# Designing a minibinder for a HEPN domain-containing protein

The target is a HEPN domain-containing protein from Bacteroidota.

Target sequence: MKNIMNQKDMTKHFALLEEVEASSKLIKLGFGEIQNISLSNNFHFLPFQLLSQGFERFMKSYICLAYQNENNQYPTFKYLKNLGHDLESLLSEILDNYYYDFKRPQYNYDIGFLKNDVDLKELLYIISEFGKKSRLDILDKVST

Starting binder: NEEYRAYLRLFYRILAKVILVLLRQMAELSDDDHEEIQEKAREAAEALQEVLDEEEEEIDEAED

Predicted complex (target, then binder):
Amino acid sequence: MKNIMNQKDMTKHFALLEEVEASSKLIKLGFGEIQNISLSNNFHFLPFQLLSQGFERFMKSYICLAYQNENNQYPTFKYLKNLGHDLESLLSEILDNYYYDFKRPQYNYDIGFLKNDVDLKELLYIISEFGKKSRLDILDKVST
Amino acid sequence: NEEYRAYLRLFYRILAKVILVLLRQMAELSDDDHEEIQEKAREAAEALQEVLDEEEEEIDEAED
């Protein structure tokens, strides 16, 4: 197949670029808000919300790009929706199916950290559950 | 509560490592067909690293 993208793939390419930019900005803002945590503000949820949304969107963007590279097609909406919202599951999907060493030893060392670090697993669980709970808490208050 | 903030910053540095590794991977994946995404991934990795370097410096100053 030629390296020429059709119009539908060009639209998906630009959407992916926008998503990479948006998710990266959310993550940067989330880490930036950690610096603003203080005794006088009781609202630590902002950095958690930014990181939760940013990580999910970034990890899905990563999977989307890697899927395209392997299959020469972008994934379907159903495929992306079925990945869910759980950050630990998204990371496992990436590490199991879409992580490459590119013949660089550093990536092999990094995957050991990504798979096995206990603190990382705990933090991803906390942030993932916070994102799910915040979304549900808002819906509960509106419903009652 | 300063100890809580130090723990939180340390834990978020661990999370940033995840994103930095994956951003660098994304740049590798994007080399031939997705040059705009490659550029964005490299820029995002550099920007995140800069934030982490500033946070490390701030933690060191707080200990003094």
């Amino acid at each position: 197949m030629k390296n020429i993208m059709n119009q539908k793939d060009m639209t998906k390419h630009f959407a992916l670029l926008e998503e990479v930019e948006a998710s990266s900005k959310l993550i940067k803002l989330g880490f930036g808000e950690i610096q603003n945590i203080s005794l006088s503000n009781n609202f630590h949820f902002l950095p958690f919300q930014l990181l939760s949304q940013g990580f999910e969107r970034f990890m899905k963007s990563y999977i989307c790009l890697a899927y395209q590279n392997e299959n020469n097609q972008y994934p379907t909406f159903k495929y992306l929706k079925n990945l869910g919202h759980d950050l630990e599951s998204l990371l496992s999907e990436i590490l199991d199916n879409y992580y490459y060493d590119f013949k660089r030893p550093q990536y092999n060392y990094d995957i050991g950290f990504l798979k096995n670090d206990v603190d990382l697993k705990e933090l991803l669980y906390i942030i993932s559950e916070f994102g799910k709970k915040s979304r549900l808490d808002i819906l509960d208050k509106v419903s009652t | 509560n300063e100890e809580y903030r130090a723990y939180l910053r340390l834990f978020y540095r661990i999370l940033a490592k995840v994103i930095l590794v994956l951003l660098r991977q994304m740049a590798e994946l994007s080399d031939d067909d997705h040059e705009e995404i490659q550029e964005k991934a490299r820029e995002a990795a550099e920007a995140l690293q800069e934030v982490l370097d500033e946070e490390e410096e701030e933690i060191d100053e707080a200990e003094d």

All structures and binding effects described here are computed, not measured.

## F11L/L22I/M26I/D33L

Is F11L/L22I/M26I/D33L neutral for binding? No, it is predicted to be detrimental, so the starting design remains the reference, the design to beat.

In the binder's first helix, Ile22 loses the target's Ile94, while Ile26 trades target Val20 and Ser61 for Leu65. Isoleucine branches close to the backbone and may fit these spots less well. Binder Leu11 and Leu33 add contacts, but the four effects cannot be separated.

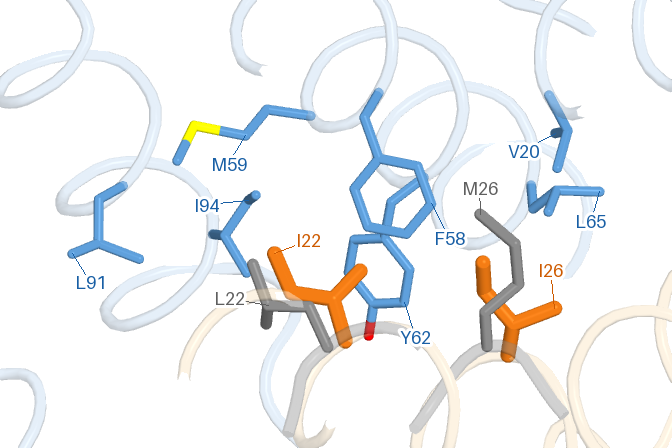
M26I and L22I near target Val20, Phe58, Tyr62 and Ile94, with old side chains gray, new ones orange and target residues blue. The close-ups each come from a single predicted structure, whose polar contacts are dashed; the description keeps to bonds found in a majority of the models.

## R9Y/E28I

Does R9Y/E28I make the binder stick better? No, predicted binding is far worse, and the binder cannot be placed reliably.

Binder Arg9 has no stable target contact to lose. Glu28, however, forms a salt bridge with target Arg104 and a hydrogen bond with Tyr107. Isoleucine can make neither, though the new tyrosine could also be responsible.

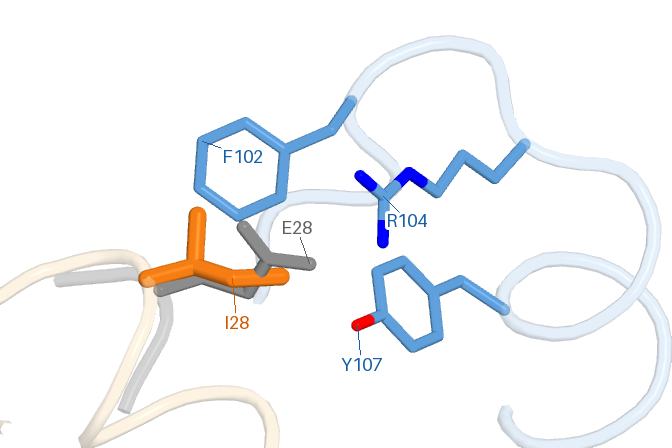
E28I beside target Phe102, Arg104 and Tyr107.

## L15G/V18A

Will the target be bound less tightly after L15G/V18A? No, more tightly in the prediction, and this variant becomes the reference.

Binder Leu15 lies against target Phe31, Phe55, Leu123, Leu124 and Ile127, whereas glycine only grazes this patch. Ala18 keeps target Leu120 and exchanges Leu114 for Phe113. The contacts do not explain the gain; perhaps smaller residues relieve crowding in the middle of the helix.

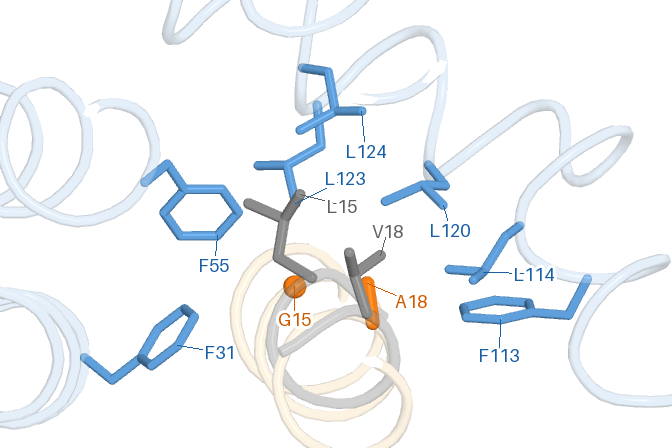
L15G and V18A among target Phe31, Phe55, Phe113, Leu120 and Leu123.

## V21I/L29I

Does V21I/L29I leave binding unchanged? Yes, it is predicted to be about neutral, and the reference stands.

Binder Ile21 trades target Tyr99 for Phe113. Ile29 gains target Leu65 and Ala66 but loses Phe102 and a backbone hydrogen bond to Asn69. These exchanges between similar hydrophobic residues may simply balance.

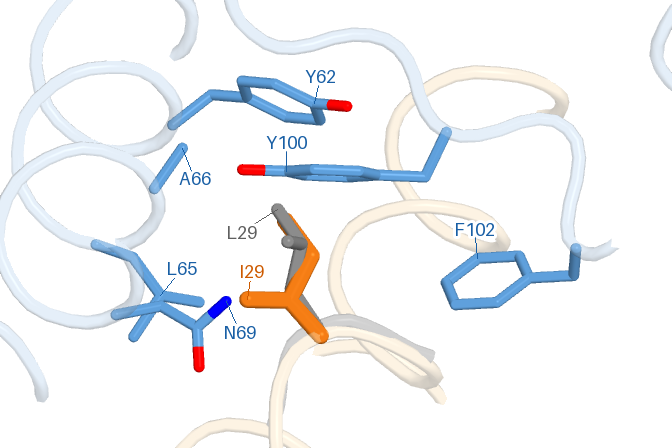
L29I near target Tyr62, Leu65, Asn69 and Phe102.

## A18L/L29I

Does A18L/L29I improve the binder's grip? No, modelled binding is worse.

Binder Leu18 reaches target Phe55 and Met59 but leaves Phe113, and Ile29 again gives up Phe102 and the Asn69 hydrogen bond. Nearby, binder Val21, Gln25 and Met26 each lose a partner, suggesting that the pair disturbs how the helix sits.

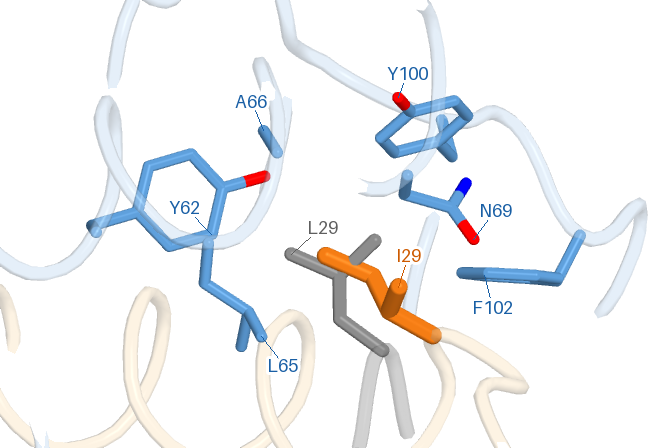
L29I among target Tyr62, Ala66, Tyr100 and Phe102.

## A16Y

Is binding expected to weaken with A16Y? Yes, the target is predicted to be held less tightly.

Binder Ala16 already touches target Phe31, and the much larger tyrosine finds no additional partner. Further along, binder Gln25 loses its hydrogen bond to target Tyr62. The ring may be too bulky for this spot, nudging the helix aside.

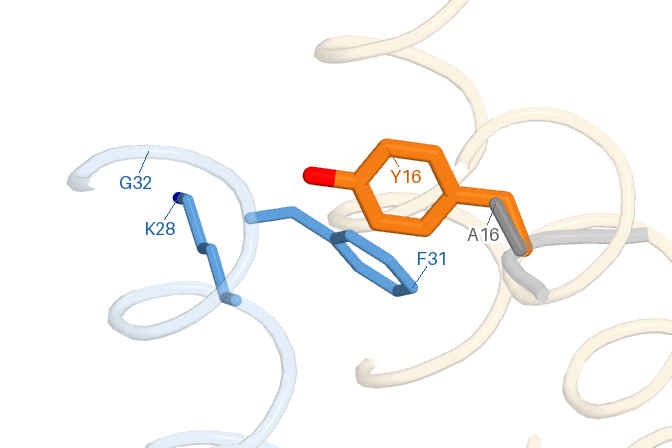
A16Y beside target Lys28, Phe31 and Gly32.

## Y4R/I14L/D33E/E36Q

Is Y4R/I14L/D33E/E36Q a neutral change? Yes, predicted binding stays about level, and the reference is kept.

Binder Arg4 abandons the tyrosine's hydrogen bond to target His44, Leu14 loses Leu120, and Gln36 drops the hydrogen bond to His13. Loop position 33 stays marginal. The contacts do not explain why these losses cost so little.

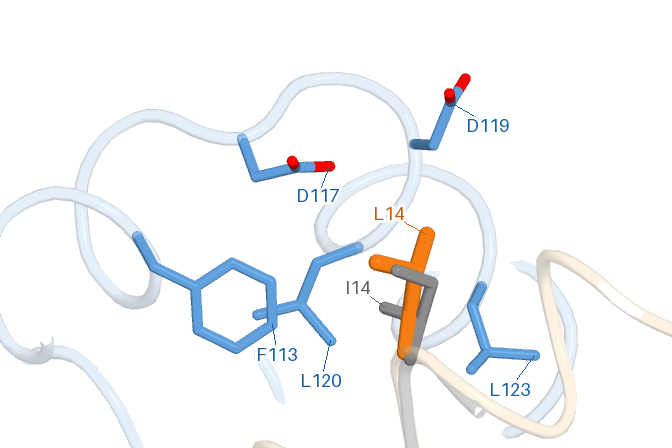
I14L near target Phe113, Asp119 and Leu120.

## L10N/H34D

Does L10N/H34D help the binder hold on? No, computed binding is worse.

Binder Asn10 gains a hydrogen bond to target Asp119. In the loop, binder His34 touches target His13 and Leu65 and hydrogen-bonds to Gln68 and Tyr74. The shorter aspartate engages only His13, a plausible source of the decline.

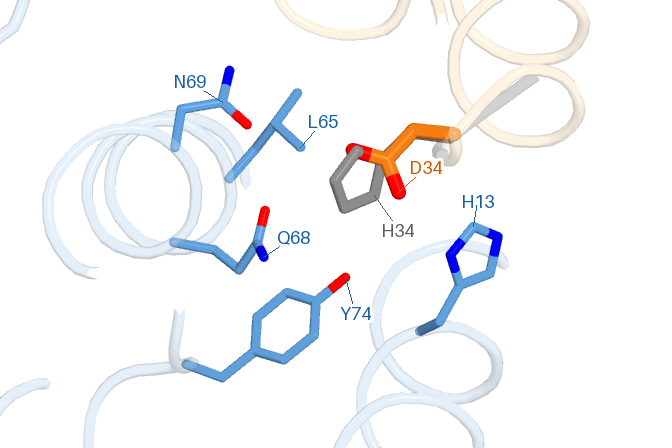
H34D among target His13, Leu65, Gln68 and Tyr74.

## A18F/I19T/L23E/I37N

Will A18F/I19T/L23E/I37N loosen binding? Yes, the predicted loss is large, with no dependable binding arrangement.

In the reference, binder Ile19 and Leu23 cover target Phe58, while Ile37 meets target His13, Leu16 and Leu17. Polar replacements are costly to bury against such largely hydrophobic surfaces, and phenylalanine may overfill position 18. Any of these could contribute.

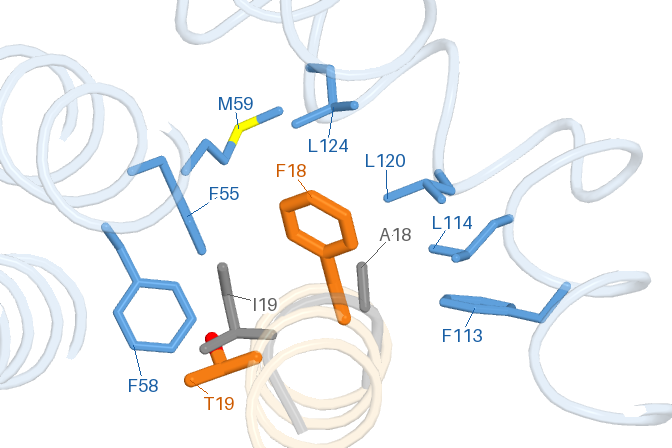
A18F and I19T near target Phe55, Phe58, Phe113 and Leu120.

## A18L/V21I/E36D/L48F

Is A18L/V21I/E36D/L48F neutral? No, it is predicted to be beneficial and becomes the reference.

Binder Leu18 exchanges target Phe113 for Phe55, while Ile21 picks up Phe113 and keeps its other partners. In the second helix, Asp36 preserves the hydrogen bond to target His13, and the binder's new Phe48 reaches target Ile27 and Lys28, where leucine merely brushed Phe31.

Fuller hydrophobic coverage may explain the gain, but no substitution is isolated. A18L also appears in a weaker variant, so its value may depend on its companions.

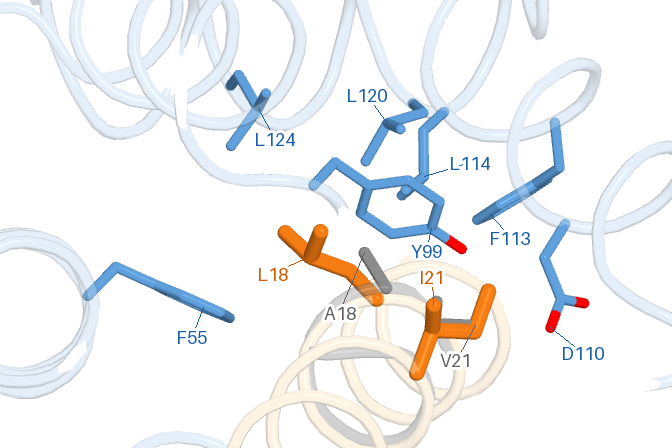
A18L and V21I among target Phe55, Tyr99, Phe113 and Leu120.

## K17F/D36M

Does K17F/D36M strengthen binding? No, it is predicted to weaken it.

Binder Phe17 touches only target Phe113, just as lysine does. Met36 gains target Phe14 but loses His13 and its hydrogen bond. That bond is an uncertain explanation, since the variant containing E36Q loses it with little effect.

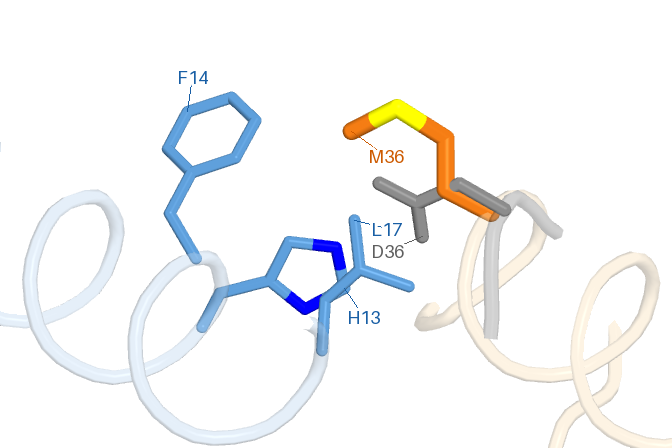
D36M beside target His13, Phe14 and Leu17.

## F11L/F48Y

Will the target be held less tightly after F11L/F48Y? No, about equally tightly in the model, so the reference stays.

Binder Leu11 retains target Leu123 but loses the target's Phe48 and Ile126. Binder Tyr48 keeps target Ile27 and hydrogen-bonds to the backbone of Ser24 and Lys28. The added hydroxyl may offset the lost hydrophobic contact.

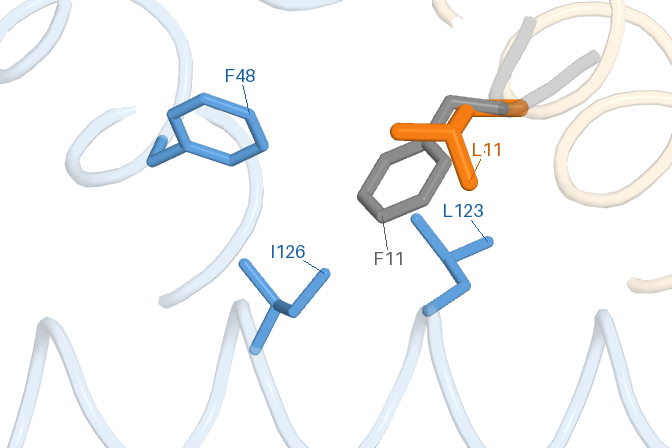
F11L near target Phe48, Leu123 and Ile126.

## Y12L

Is Y12L without effect on binding? No, the prediction improves, and this variant is the new reference.

Binder Leu12 keeps the tyrosine's contacts with target Phe31 and Gln35 and adds Ile34. Binder Arg9 also gains a hydrogen bond to the backbone of target Gln35. The gain belongs to this one substitution, probably because a compact hydrophobic side chain settles better here than a ring.

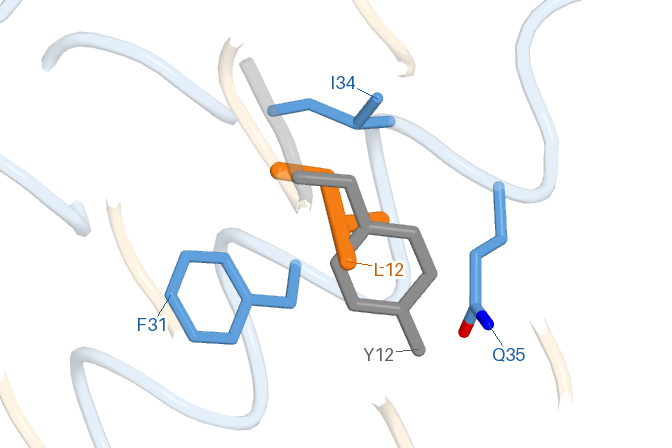
Y12L beside target Phe31, Ile34 and Gln35.

## R5Y/Y7W/L22A/E55D

Does R5Y/Y7W/L22A/E55D make the binder stick better? No, predicted binding is worse.

Binder Tyr5 gains contact with target Ile37 and Ser38, and Trp7 with target Phe48 and Ile126. However, position 7 loses its hydrogen bond to target Glu122, and the shorter Asp55 no longer reaches Gln35. Ala22 still touches target Phe58, with less surface to offer. The new aromatic contacts apparently fail to compensate.

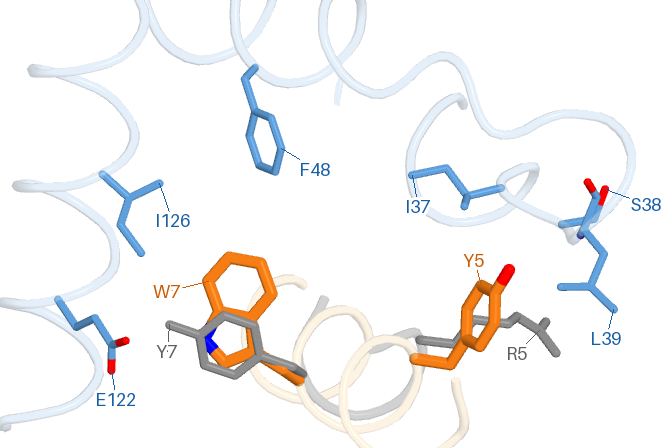
R5Y and Y7W near target Ile37, Ser38, Phe48, Glu122 and Ile126.

## A16Y/H34D

Does A16Y/H34D weaken the interaction? Yes, modelled binding is less tight.

Binder Tyr16 again meets only target Phe31, and Asp34 gives up Leu65 and Tyr74 while hydrogen-bonding to His13. Both substitutions repeat their earlier behavior, although only A16Y has been tested alone.

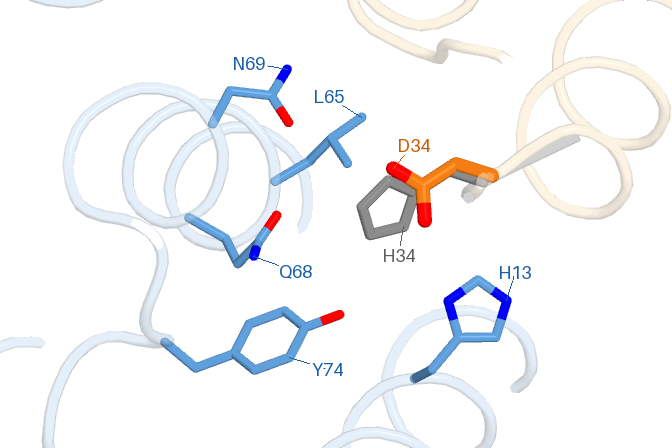
H34D near target His13, Leu65 and Tyr74.

## K17R

Is K17R neutral for binding? Yes, the prediction hardly moves, and lysine is retained.

Both binder side chains lie against target Phe113. Each is long and positively charged, so arginine probably does the same job.

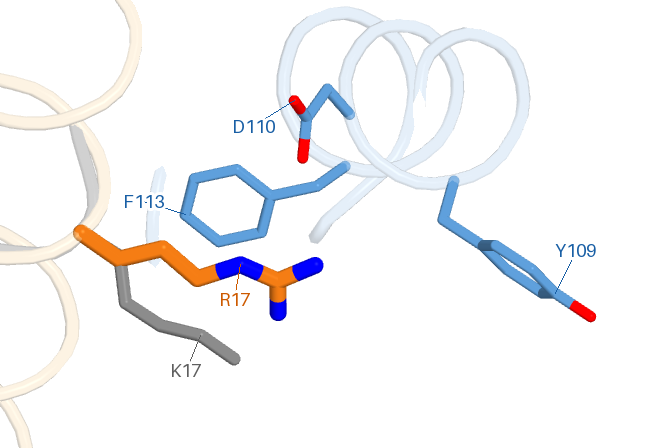
K17R beside target Tyr109, Asp110 and Phe113.

## E28Q

Does E28Q improve binding? No, it is expected to stay roughly where it is, so glutamate remains.

Binder Gln28 loses the salt bridge to target Arg104 but still touches that residue and Phe102. The charge appears dispensable, at least when a polar side chain of similar shape takes its place.

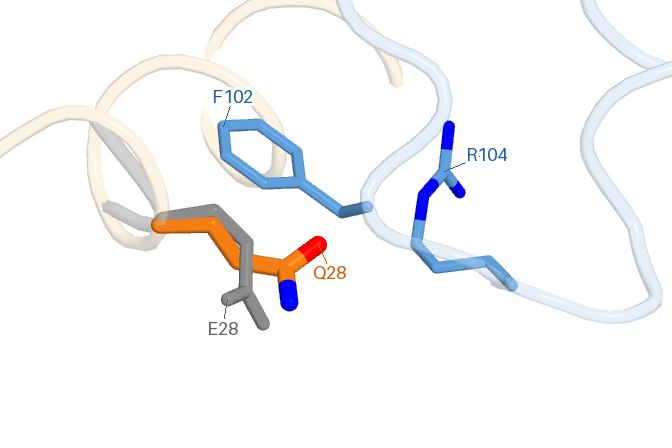
E28Q beside target Phe102 and Arg104.

## L29I/A47E

Will binding be looser after L29I/A47E? No, it is predicted to be about equally tight, and the reference stands.

Binder Ile29 once more loses target Phe102 and the backbone hydrogen bond to Asn69. Glu47 forms a salt bridge with target Lys28, where alanine has no lasting contact. The effects may cancel, or both may be small.

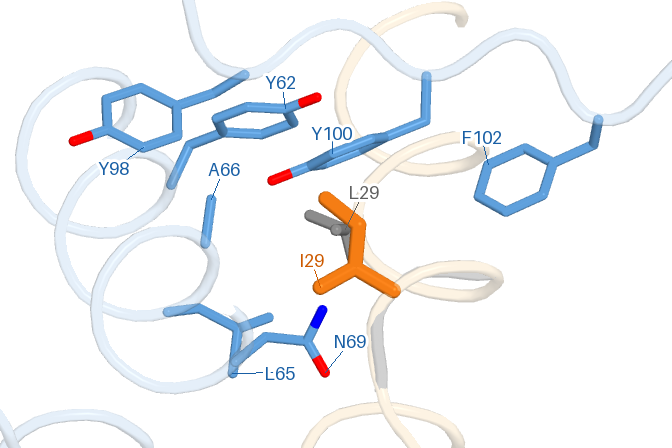
L29I among target Tyr62, Leu65, Asn69 and Phe102.

## The overall best design

The best design carries Y12L/L15G/V18L/V21I/E36D/L48F. It is predicted to bind far better than the starting design, with a confidently modelled interface.

Final binder: NEEYRAYLRLFLRIGAKLILILLRQMAELSDDDHEDIQEKAREAAEAFQEVLDEEEEEIDEAED

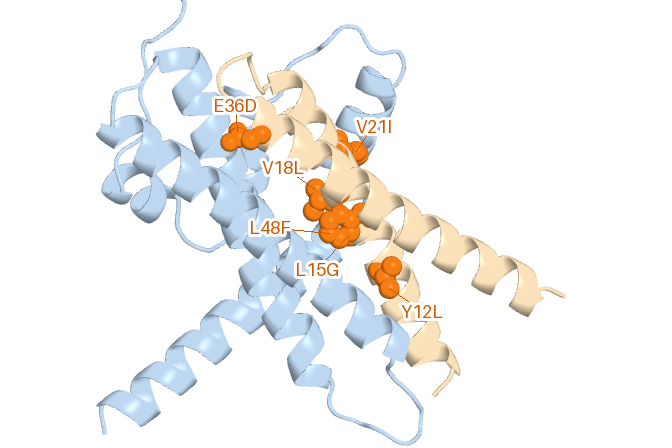
The final complex, with the target pale blue, the binder pale orange and side chains that differ from the start as orange spheres.

## What this target wants from a binder

The predictions favor a first helix with a closely fitted hydrophobic face. Binder Leu12 meets target Phe31 and Ile34; Phe11, Ile14, Leu18 and Ile21 cover the region around target Phe113, Leu120 and Leu123; and Ile19, Leu22, Leu23, Met26 and Leu29 follow target Phe58 and Tyr62. Binder position 16 is best kept small, and glycine at 15 accompanies a predicted gain. In the second helix, the favored design sets Ile37 against target Leu16 and Leu17, and an aromatic residue at 48 against Ile27.

Around this core, the favored design keeps hydrogen bonds from binder Tyr7, Gln25, His34, Asp36 and Glu55 to target Glu122, Tyr62, Tyr74, His13 and Gln35, respectively. Binder position 17 tolerates lysine or arginine, and 28 glutamate or glutamine.

The predictions argue against tyrosine at binder position 16 and prefer leucine to tyrosine at 12. Less certainly, since these changes come in groups, they disfavor polar residues at 19, 23 and 37, and aspartate at 34. Throughout, they appear to reward fit more than sheer bulk.